Scientist: We have a nanobody designed against Suppressor of fused (SUFU). How does it sit?

SUFU sequence: MSTPESATVAFPHNWTADLLKTLPMIAPARQFTYPRQIAGEEDTLARGALLLMVRPPAGGSFLATCALGFTDPSVPSGLFPCPNPDELCAVAGGYAYIIDTLQPERSTHIPLKPVVEVLPVPSHHLLVFTGFHTIYAWGANGQAWHTQRLSWEGIRITGIEGDALHGTGWNMLTDQDVPFTVDLRNGQHQGGGFS

Starting nanobody: EVQLVESGGRLVRTGGSLRLSCAASGDIVSRVSMGWFRQAPGKEREVVAEISRTKGLPWHADFVKGRFTISRDNAKNTVYLQMNSLKPEDTAVYYCAADGGSEKEGDYDHWGQGTQVTVSS

The two are predicted to dock like this:
């Protein structure tokens, strides 16, 4: 009998990180904000932030300040290793940031508002993000694929068999949850609630 | 055919409060994501708040800073924006919007005609 998938090592990683409840009393020399503060942007930290002390294998520790997308606690926050062992995924109230821990000024904001689930898929070397309408996959070399719309709103992943990711998407016109499959190799789908 | 009708906009003094309402035709408020947007003269339209179909998950823009609250009443097929601690920079036409099946995430394709909010100093 195999162990549950959640008990297996998802991805090895070369960094460590700790969630912080408050800012350090002494300001760290290396600090980065996600998304990066840009002239003309309003206060992106108004909803709060997820604070991380990140320790890469080289280049010294840094404070990562990850702006919350949503404040509702039903939306996930957390840390995930990535297929690339030098990358860290920080999810802050449903906003997901991929941070290059060796060059922390380099980051990617996953284009889902919100991310409602993060699923490691080690068999395909993917970190898979589920939003309200689509599924997005991140590989060792960047974005692997992003599906077309699968649902009017609401996706549930039901399983993985071989190269197929199974789930349901909601069809507003029929008020039914409709099965779909997504090919993990390329993100192409069949079925779903959005026609 | 979906129609969205905003109401409640008026002239108020700085520090005042208003509640905007968006009445929808048909039984749509419980079935789609809804949002409030605003457009001040000479500025681009910007999102103020959104509420999802799933669990009624609210989201508010950074500039709101806790002053506004989106909510909905599915029985009345109505979405609300409670606006407190109003400032002159909140002066704008406020629009209600609904996701009518847009392919791009976050795009809304059904819009009301707008309601004017004017905040005097």
């Amino acid at each position: 009998m195999s162990t549950p998938e959640s008990a297996t090592v998802a991805f090895p990683h070369n960094w460590t990180a700790d969630l912080l409840k408050t800012l350090p009393m002494i300001a760290p020399a290396r600090q980065f904000t996600y998304p990066r503060q840009i002239a003309g942007e309003e206060d992106t930290l108004a909803r709060g932030a997820l604070l991380l002390m990140v320790r890469p294998p080289a280049g010294g520790s840094f404070l990562a300040t990850c702006a919350l997308g949503f404040t509702d606690p039903s939306v996930p926050s957390g840390l995930f290793p990535c297929p690339n062992p030098d990358e860290l995924c920080a999810v802050a109230g449903g906003y997901a940031y991929i941070i290059d821990t060796l060059q922390p000024e380099r980051s990617t904001h996953i284009p889902l508002k919100p991310v409602v689930e993060v699923l490691p898929v080690p068999s395909h070397h993917l970190l898979v993000f589920t939003g309200f309408h689509t599924i997005y996959a991140w590989g060792a070399n960047g974005q692997a694929w992003h599906t077309q719309r699968l649902s009017w709103e609401g996706i549930r992943i039901t399983g993985i068999e071989g190269d197929a990711l199974h789930g349901t998407g909601w069809n507003m016109l029929t008020d039914q949850d409709v099965p779909f499959t997504v090919d993990l190799r390329n993100g192409q789908h069949q079925g779903g609630g959005f026609s | 055919e979906v129609q969205l009708v905003e109401s409640g906009g008026r002239l108020v003094r700085t520090g005042g409060s208003l509640r905007l309402s968006c009445a929808a035709s048909g039984d749509i408020v419980s079935r789609v994501s809804m949002g409030w947007f605003r457009q001040a003269p000479g500025k681009e339209r910007e999102v103020v708040a959104e509420i999802s179909r799933t669990k009624g998950l609210p989201w508010h823009a950074d500039f709101v800073k806790g002053r506004f609250t989106i909510s909905r009443d599915n029985a009345k097929n109505t979405v609300y924006l409670q606006m407190n601690s109003l400032k002159p920079e909140d002066t704008a036409v406020y629009y209600c919007a609904a996701d009518g099946g847009s392919e791009k995430e976050g795009d809304y394709d059904h819009w009301g005609q707008g309601t004017q909010v004017t905040v005097s100093s």

Colleague: The structures and binding effects are all computed estimates, untested by experiment. Numbering runs sequentially along each chain, without an antibody scheme. In the binder's CDR2, S52, L57 and W59 cover a patch around SUFU F70 and F132, while R53 and T54 hydrogen-bond to SUFU E153. Binder E50, D62 and D99 form salt bridges with SUFU K113, R47 and R149, respectively. Each mutant is compared with the parent, the best design so far.

Scientist: Does S52→V in CDR2 raise binding?

Colleague: It doesn't; predicted binding falls sharply. Serine rests against SUFU F132, and with valine no reliable binding pose emerges. A branched side chain may be too bulky here.

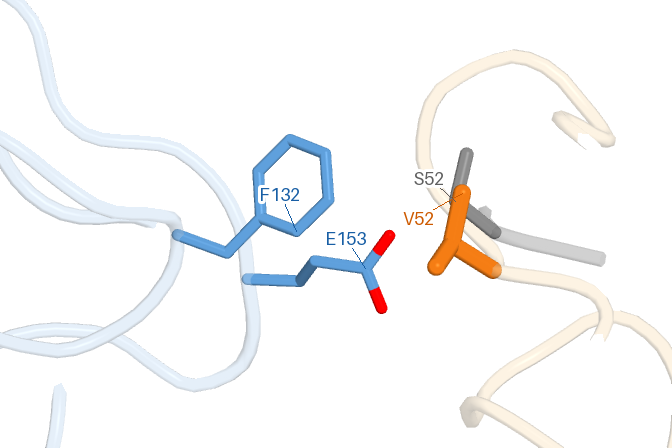
S52→V, with the old side chain gray, the new one orange, and SUFU F132 and E153 blue. The close-ups each come from a single predicted structure, whose polar contacts are dashed; some don't hold up in repeat predictions, and the text doesn't count them.

Scientist: With T54→S and K55→E in CDR2, plus G100→L in CDR3, would binding suffer?

Colleague: Yes, it is predicted to suffer. Position 54 keeps its backbone hydrogen bond to SUFU E153 but loses the side-chain one. Neither residue at 55 makes a lasting contact, and L100 only grazes SUFU W152 and M172. No single swap can be blamed.

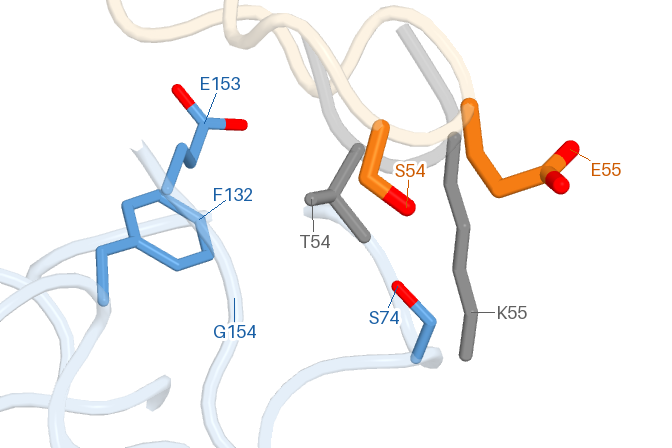
T54→S and K55→E, with SUFU S74, F132 and E153.

Scientist: True or false: R53→K in CDR2, with G101→E and E103→L in CDR3, boosts affinity.

Colleague: False; predicted affinity drops steeply, with no dependable pose. Binder R53 lies against SUFU E153 and W170, while 101 and 103 make only glancing contact. Lysine lacks arginine's flat guanidinium group, but any of the swaps could be responsible.

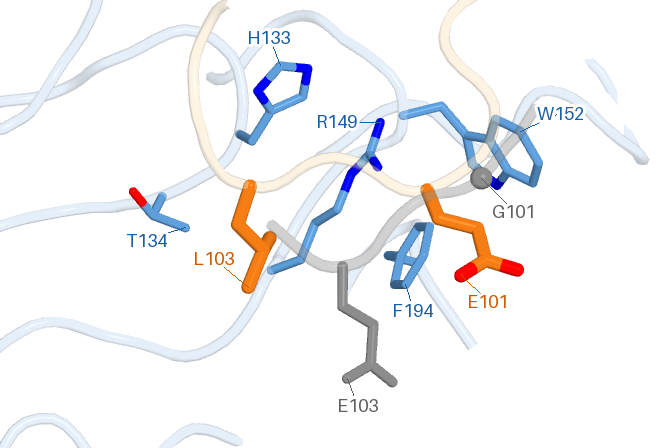
G101→E and E103→L laid onto the parent's pose, with SUFU R149, W152 and F194.

Scientist: Label R31→Y in CDR1, with D99→Y and G101→E in CDR3, as gain, loss or neutral.

Colleague: A large predicted loss, with no convincing placement. Tyrosine cannot replace D99's salt bridge to SUFU R149, and R31's hold on SUFU M172 is also at stake. Their effects aren't separable here.

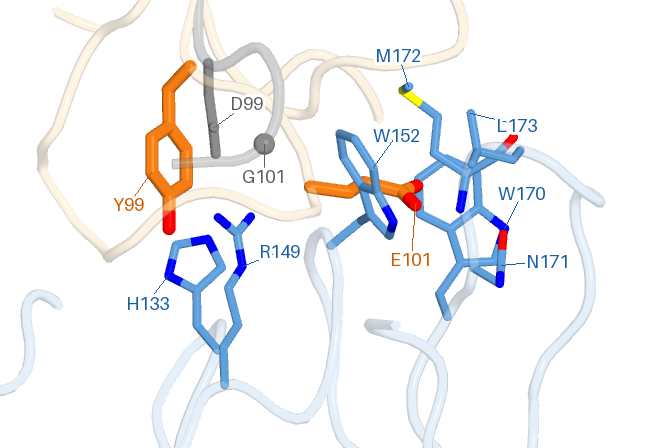
G101→E and D99→Y laid onto the parent's pose, with SUFU R149 and W152.

Scientist: How would you describe the impact of S52→M and T54→K, with E105→L in CDR3?

Colleague: Strongly negative in the prediction, and the pose is uncertain. The original residues meet SUFU F132, E153 and H133, respectively. Crowding at 52 would fit the valine result, though this mutant doesn't isolate it.

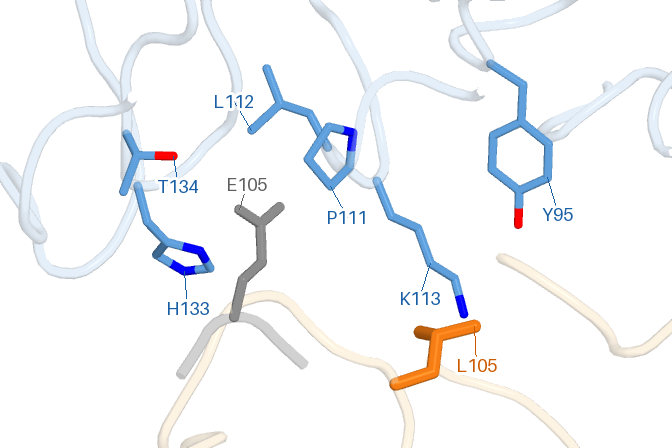
E105→L laid onto the parent's pose, with SUFU K113, H133 and T134.

Scientist: Say we introduce R31→G, G100→D and S102→G. Gain, loss or no real change?

Colleague: A large computed loss, without a trustworthy pose. Glycine removes the side chain that holds SUFU M172. Binder S102 bonds to SUFU R149 through its backbone, so moving glycines around CDR3 might also disturb a useful loop shape.

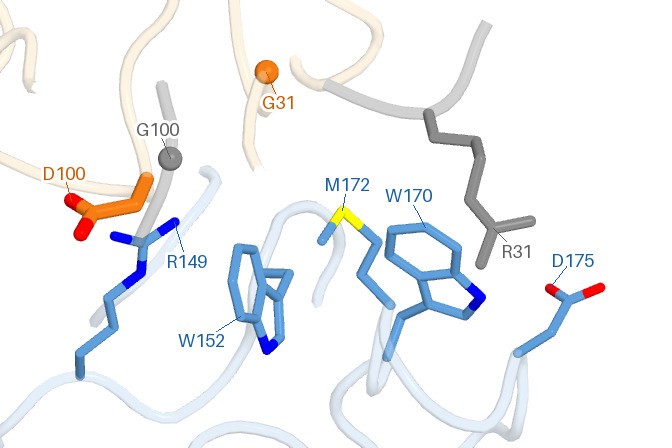
R31→G and G100→D laid onto the parent's pose, with SUFU W152 and M172.

Scientist: Does L57→V alone raise binding?

Colleague: It doesn't; modelled binding is far weaker, with no clear pose. Leucine nestles among SUFU F70, D72, V75 and F132. Valine is also hydrophobic, but may be too short to fill that space.

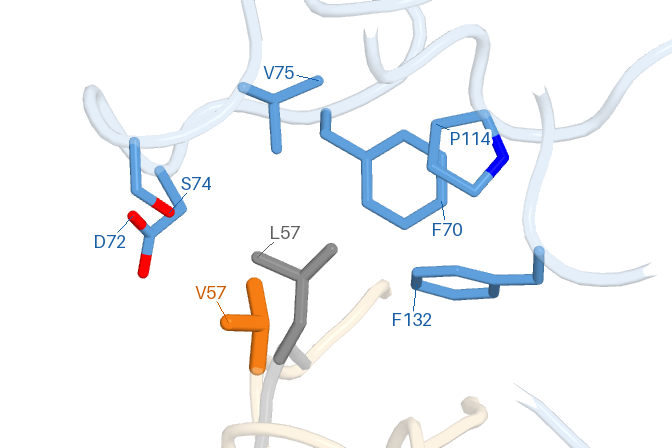
L57→V laid onto the parent's pose, with SUFU F70, D72, V75 and F132.

Scientist: Would binding suffer with G101→F?

Colleague: Yes, severely, the prediction says, and no reliable pose remains. Glycine only brushes SUFU R149, W152 and F194. Perhaps a ring doesn't fit, or the loop needs glycine's backbone freedom.

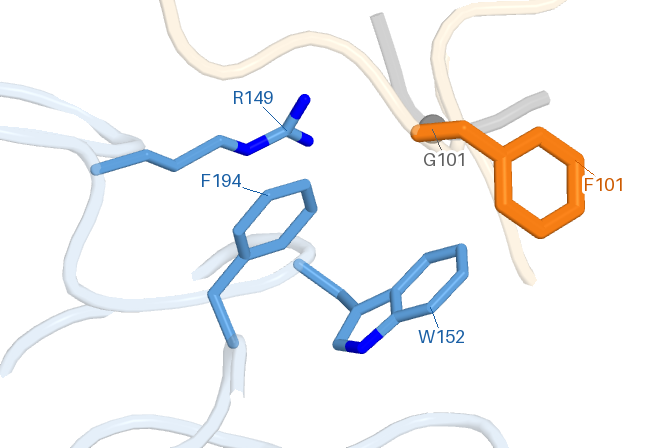
G101→F, with SUFU R149, W152 and F194.

Scientist: True or false: R31→Y by itself boosts affinity.

Colleague: False; expected affinity plunges, and placement becomes uncertain. Arginine lies along SUFU M172 and hydrogen-bonds to its backbone, a combination that a rigid ring probably can't reproduce.

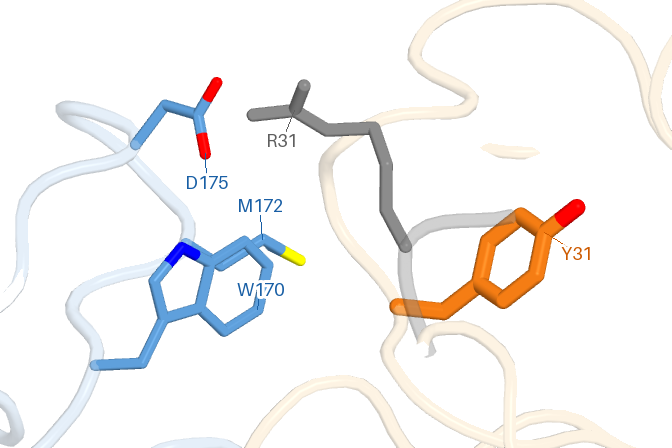
R31→Y laid onto the parent's pose, with SUFU W170, M172 and D175.

Scientist: Is E103→Q a gain, a loss or neutral?

Colleague: A predicted gain, and this becomes the parent. Glutamate hardly reaches SUFU R149 and F194, whereas glutamine hydrogen-bonds to the R149 backbone and rests on F194. Its amide can donate a hydrogen bond, which charged glutamate cannot, and that plausibly explains the benefit.

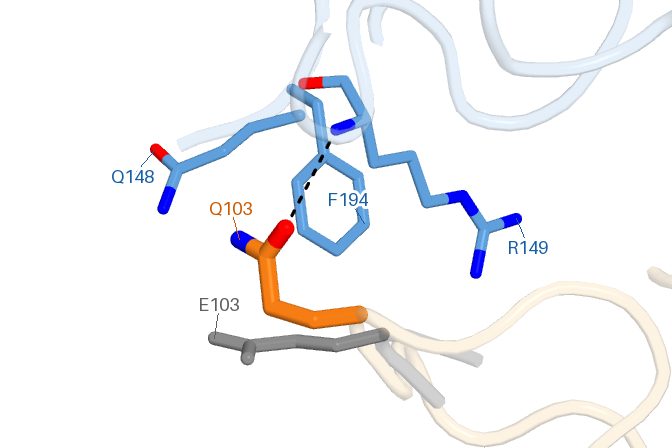
E103→Q, with SUFU Q148, R149 and F194.

Scientist: What is the impact of V32→T in CDR1, together with L57→W and E105→L?

Colleague: Negative, by the prediction. Position 32 loses its packing against SUFU W152. L105 touches SUFU H133 and T134 but gives up the hydrogen bond to H133. W57 keeps leucine's partners, adding SUFU P114 and a hydrogen bond to S74, yet those extra contacts don't rescue the combination.

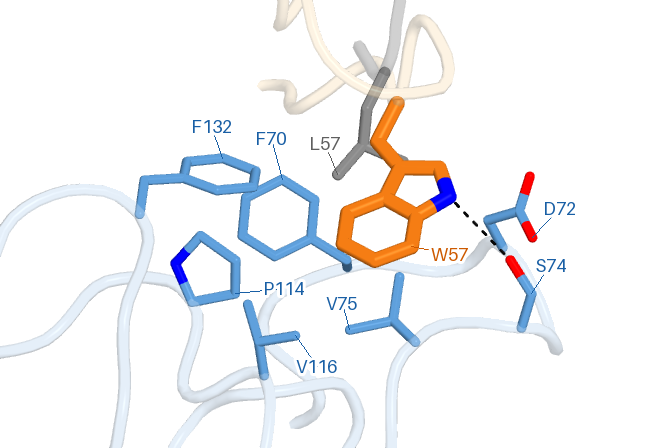
L57→W, with SUFU F70, S74, P114 and F132.

Scientist: Say we put in Q103→R. Gain, loss or no real change?

Colleague: A large predicted loss. Arginine still meets SUFU F194 but loses the bond to the R149 backbone, perhaps because it is too long or repelled by R149. Elsewhere, binder E50 and W59 both let go of SUFU K113.

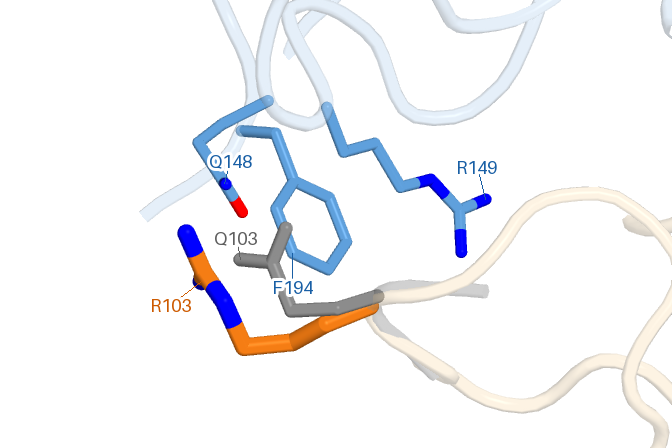
Q103→R, with SUFU Q148, R149 and F194.

Scientist: Does S33→T in CDR1, with L57→V and G100→H, raise binding?

Colleague: No, computed binding is much lower, with no credible pose. In the parent, S33 hydrogen-bonds to SUFU E153 and G100 skims SUFU W152. L57→V is damaging alone and could be enough, leaving the other swaps unjudged.

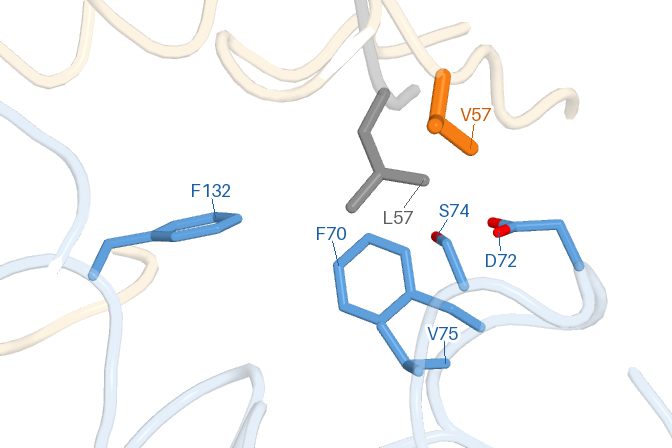
L57→V, with SUFU F70, V75 and F132.

Scientist: If E105→L is the only swap, does binding suffer?

Colleague: Yes, predicted binding suffers badly. Leucine trades a hydrogen bond and packing with SUFU H133 for contact with T134, and binder E50 loses its salt bridge to SUFU K113. Polarity seems useful here, although the milder loss alongside V32→T and L57→W suggests that context matters.

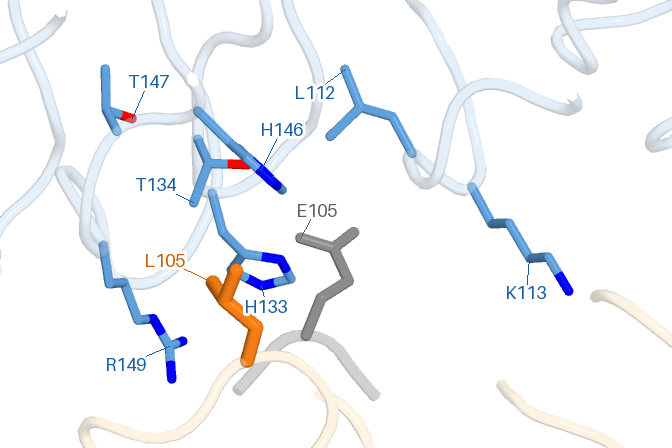
E105→L, with SUFU K113, H133 and T134.

Scientist: True or false: E50→W in CDR2 boosts affinity.

Colleague: False; modelled affinity goes down. Tryptophan reaches SUFU F70 and F132, but the salt bridge to SUFU K113 disappears, as does binder W59's contact with that lysine. The aromatic packing apparently doesn't repay those losses.

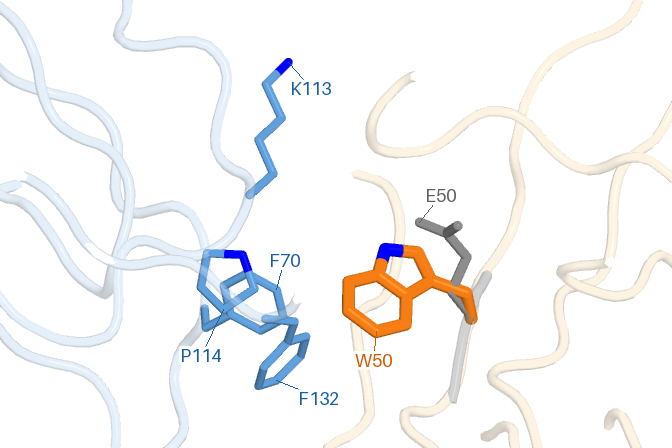
E50→W, with SUFU F70, K113 and F132.

Scientist: Label S52→A as gain, loss or neutral.

Colleague: A predicted gain, so A52 joins Q103 in the parent. Alanine stays against SUFU F132, and binder T54 now touches that ring too. Given the valine result, this looks like a tight spot suited to a very small nonpolar side chain.

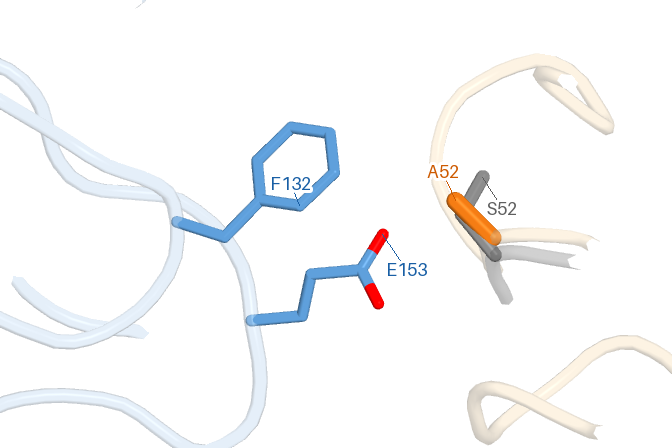
S52→A, with SUFU F132 and E153.

Scientist: How would you describe the impact of E50→R, R53→K and D99→K?

Colleague: Strongly negative as modelled, with no dependable pose. Two swaps reverse the charges that pair with SUFU K113 and R149, probably turning attraction into repulsion. The share due to R53→K, beside SUFU E153 and W170, is unknown.

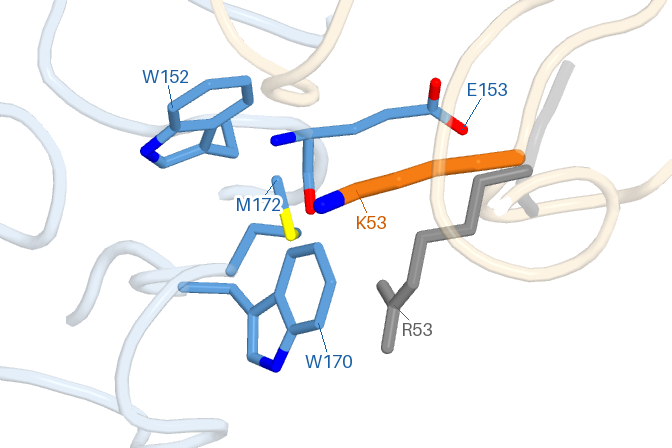
R53→K laid onto the parent's pose, with SUFU E153 and W170.

Scientist: Say we combine S33→A, T54→I and L57→I. Gain, loss or no real change?

Colleague: A predicted gain, and all three are kept. I54 lies against SUFU F132 and E153 and retains its backbone bond to E153. However, positions 33 and 54 lose their side-chain hydrogen bonds to that glutamate, and binder R53 stops packing against it. I57 keeps SUFU F70, D72 and V75 but leaves F132. A better nonpolar fit is possible, but the contacts don't clearly explain the gain or credit one swap.

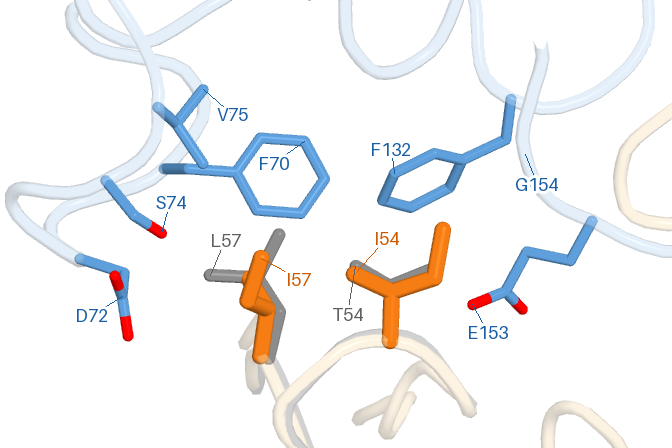
L57→I and T54→I, with SUFU F70, V75, F132 and E153.

Scientist: Which design is best overall?

Colleague: The one carrying S33→A, S52→A, T54→I, L57→I and E103→Q. It is predicted to bind far better than the start, and its interface is modelled with confidence.

Final nanobody: EVQLVESGGRLVRTGGSLRLSCAASGDIVSRVAMGWFRQAPGKEREVVAEIARIKGIPWHADFVKGRFTISRDNAKNTVYLQMNSLKPEDTAVYYCAADGGSQKEGDYDHWGQGTQVTVSS

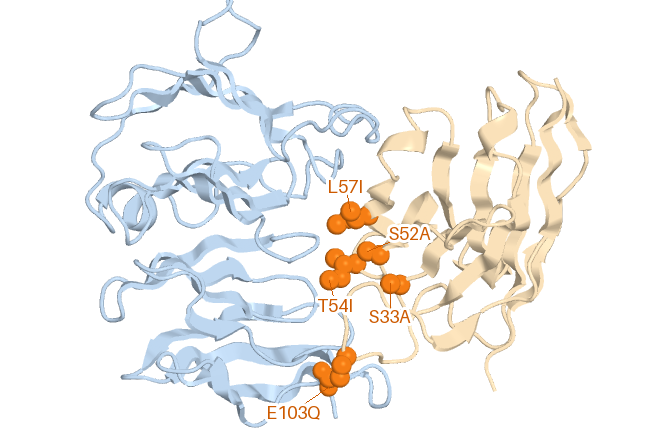
The final complex, with SUFU pale blue, the binder pale orange and the side chains that differ from the start as orange spheres.

Scientist: So what does SUFU want from a binder?

Colleague: The predictions favor closely fitted nonpolar side chains over SUFU F70, V75 and F132. That means tiny alanine at binder position 52, leucine or isoleucine at 57, and I54 in the company of A33 and I57. Binder W59 and framework residues H60 and D62 hold SUFU R47, though no swap tests them.

Around that patch, they favor specific polar partners: acids at binder 50 and 99 for SUFU K113 and R149, arginine at 31 for SUFU M172, glutamine at 103 for the SUFU R149 backbone, and glutamate at 105 beside SUFU H133. The best design also keeps binder V32 against SUFU W152, binder R53 against SUFU W170, and CDR2's backbone bonds to SUFU E153.

They disfavor bulk at binder 52 or 101, valine at 57, tyrosine at 31, arginine at 103, and trading the charged side chains at 50 or 105 for hydrophobic ones.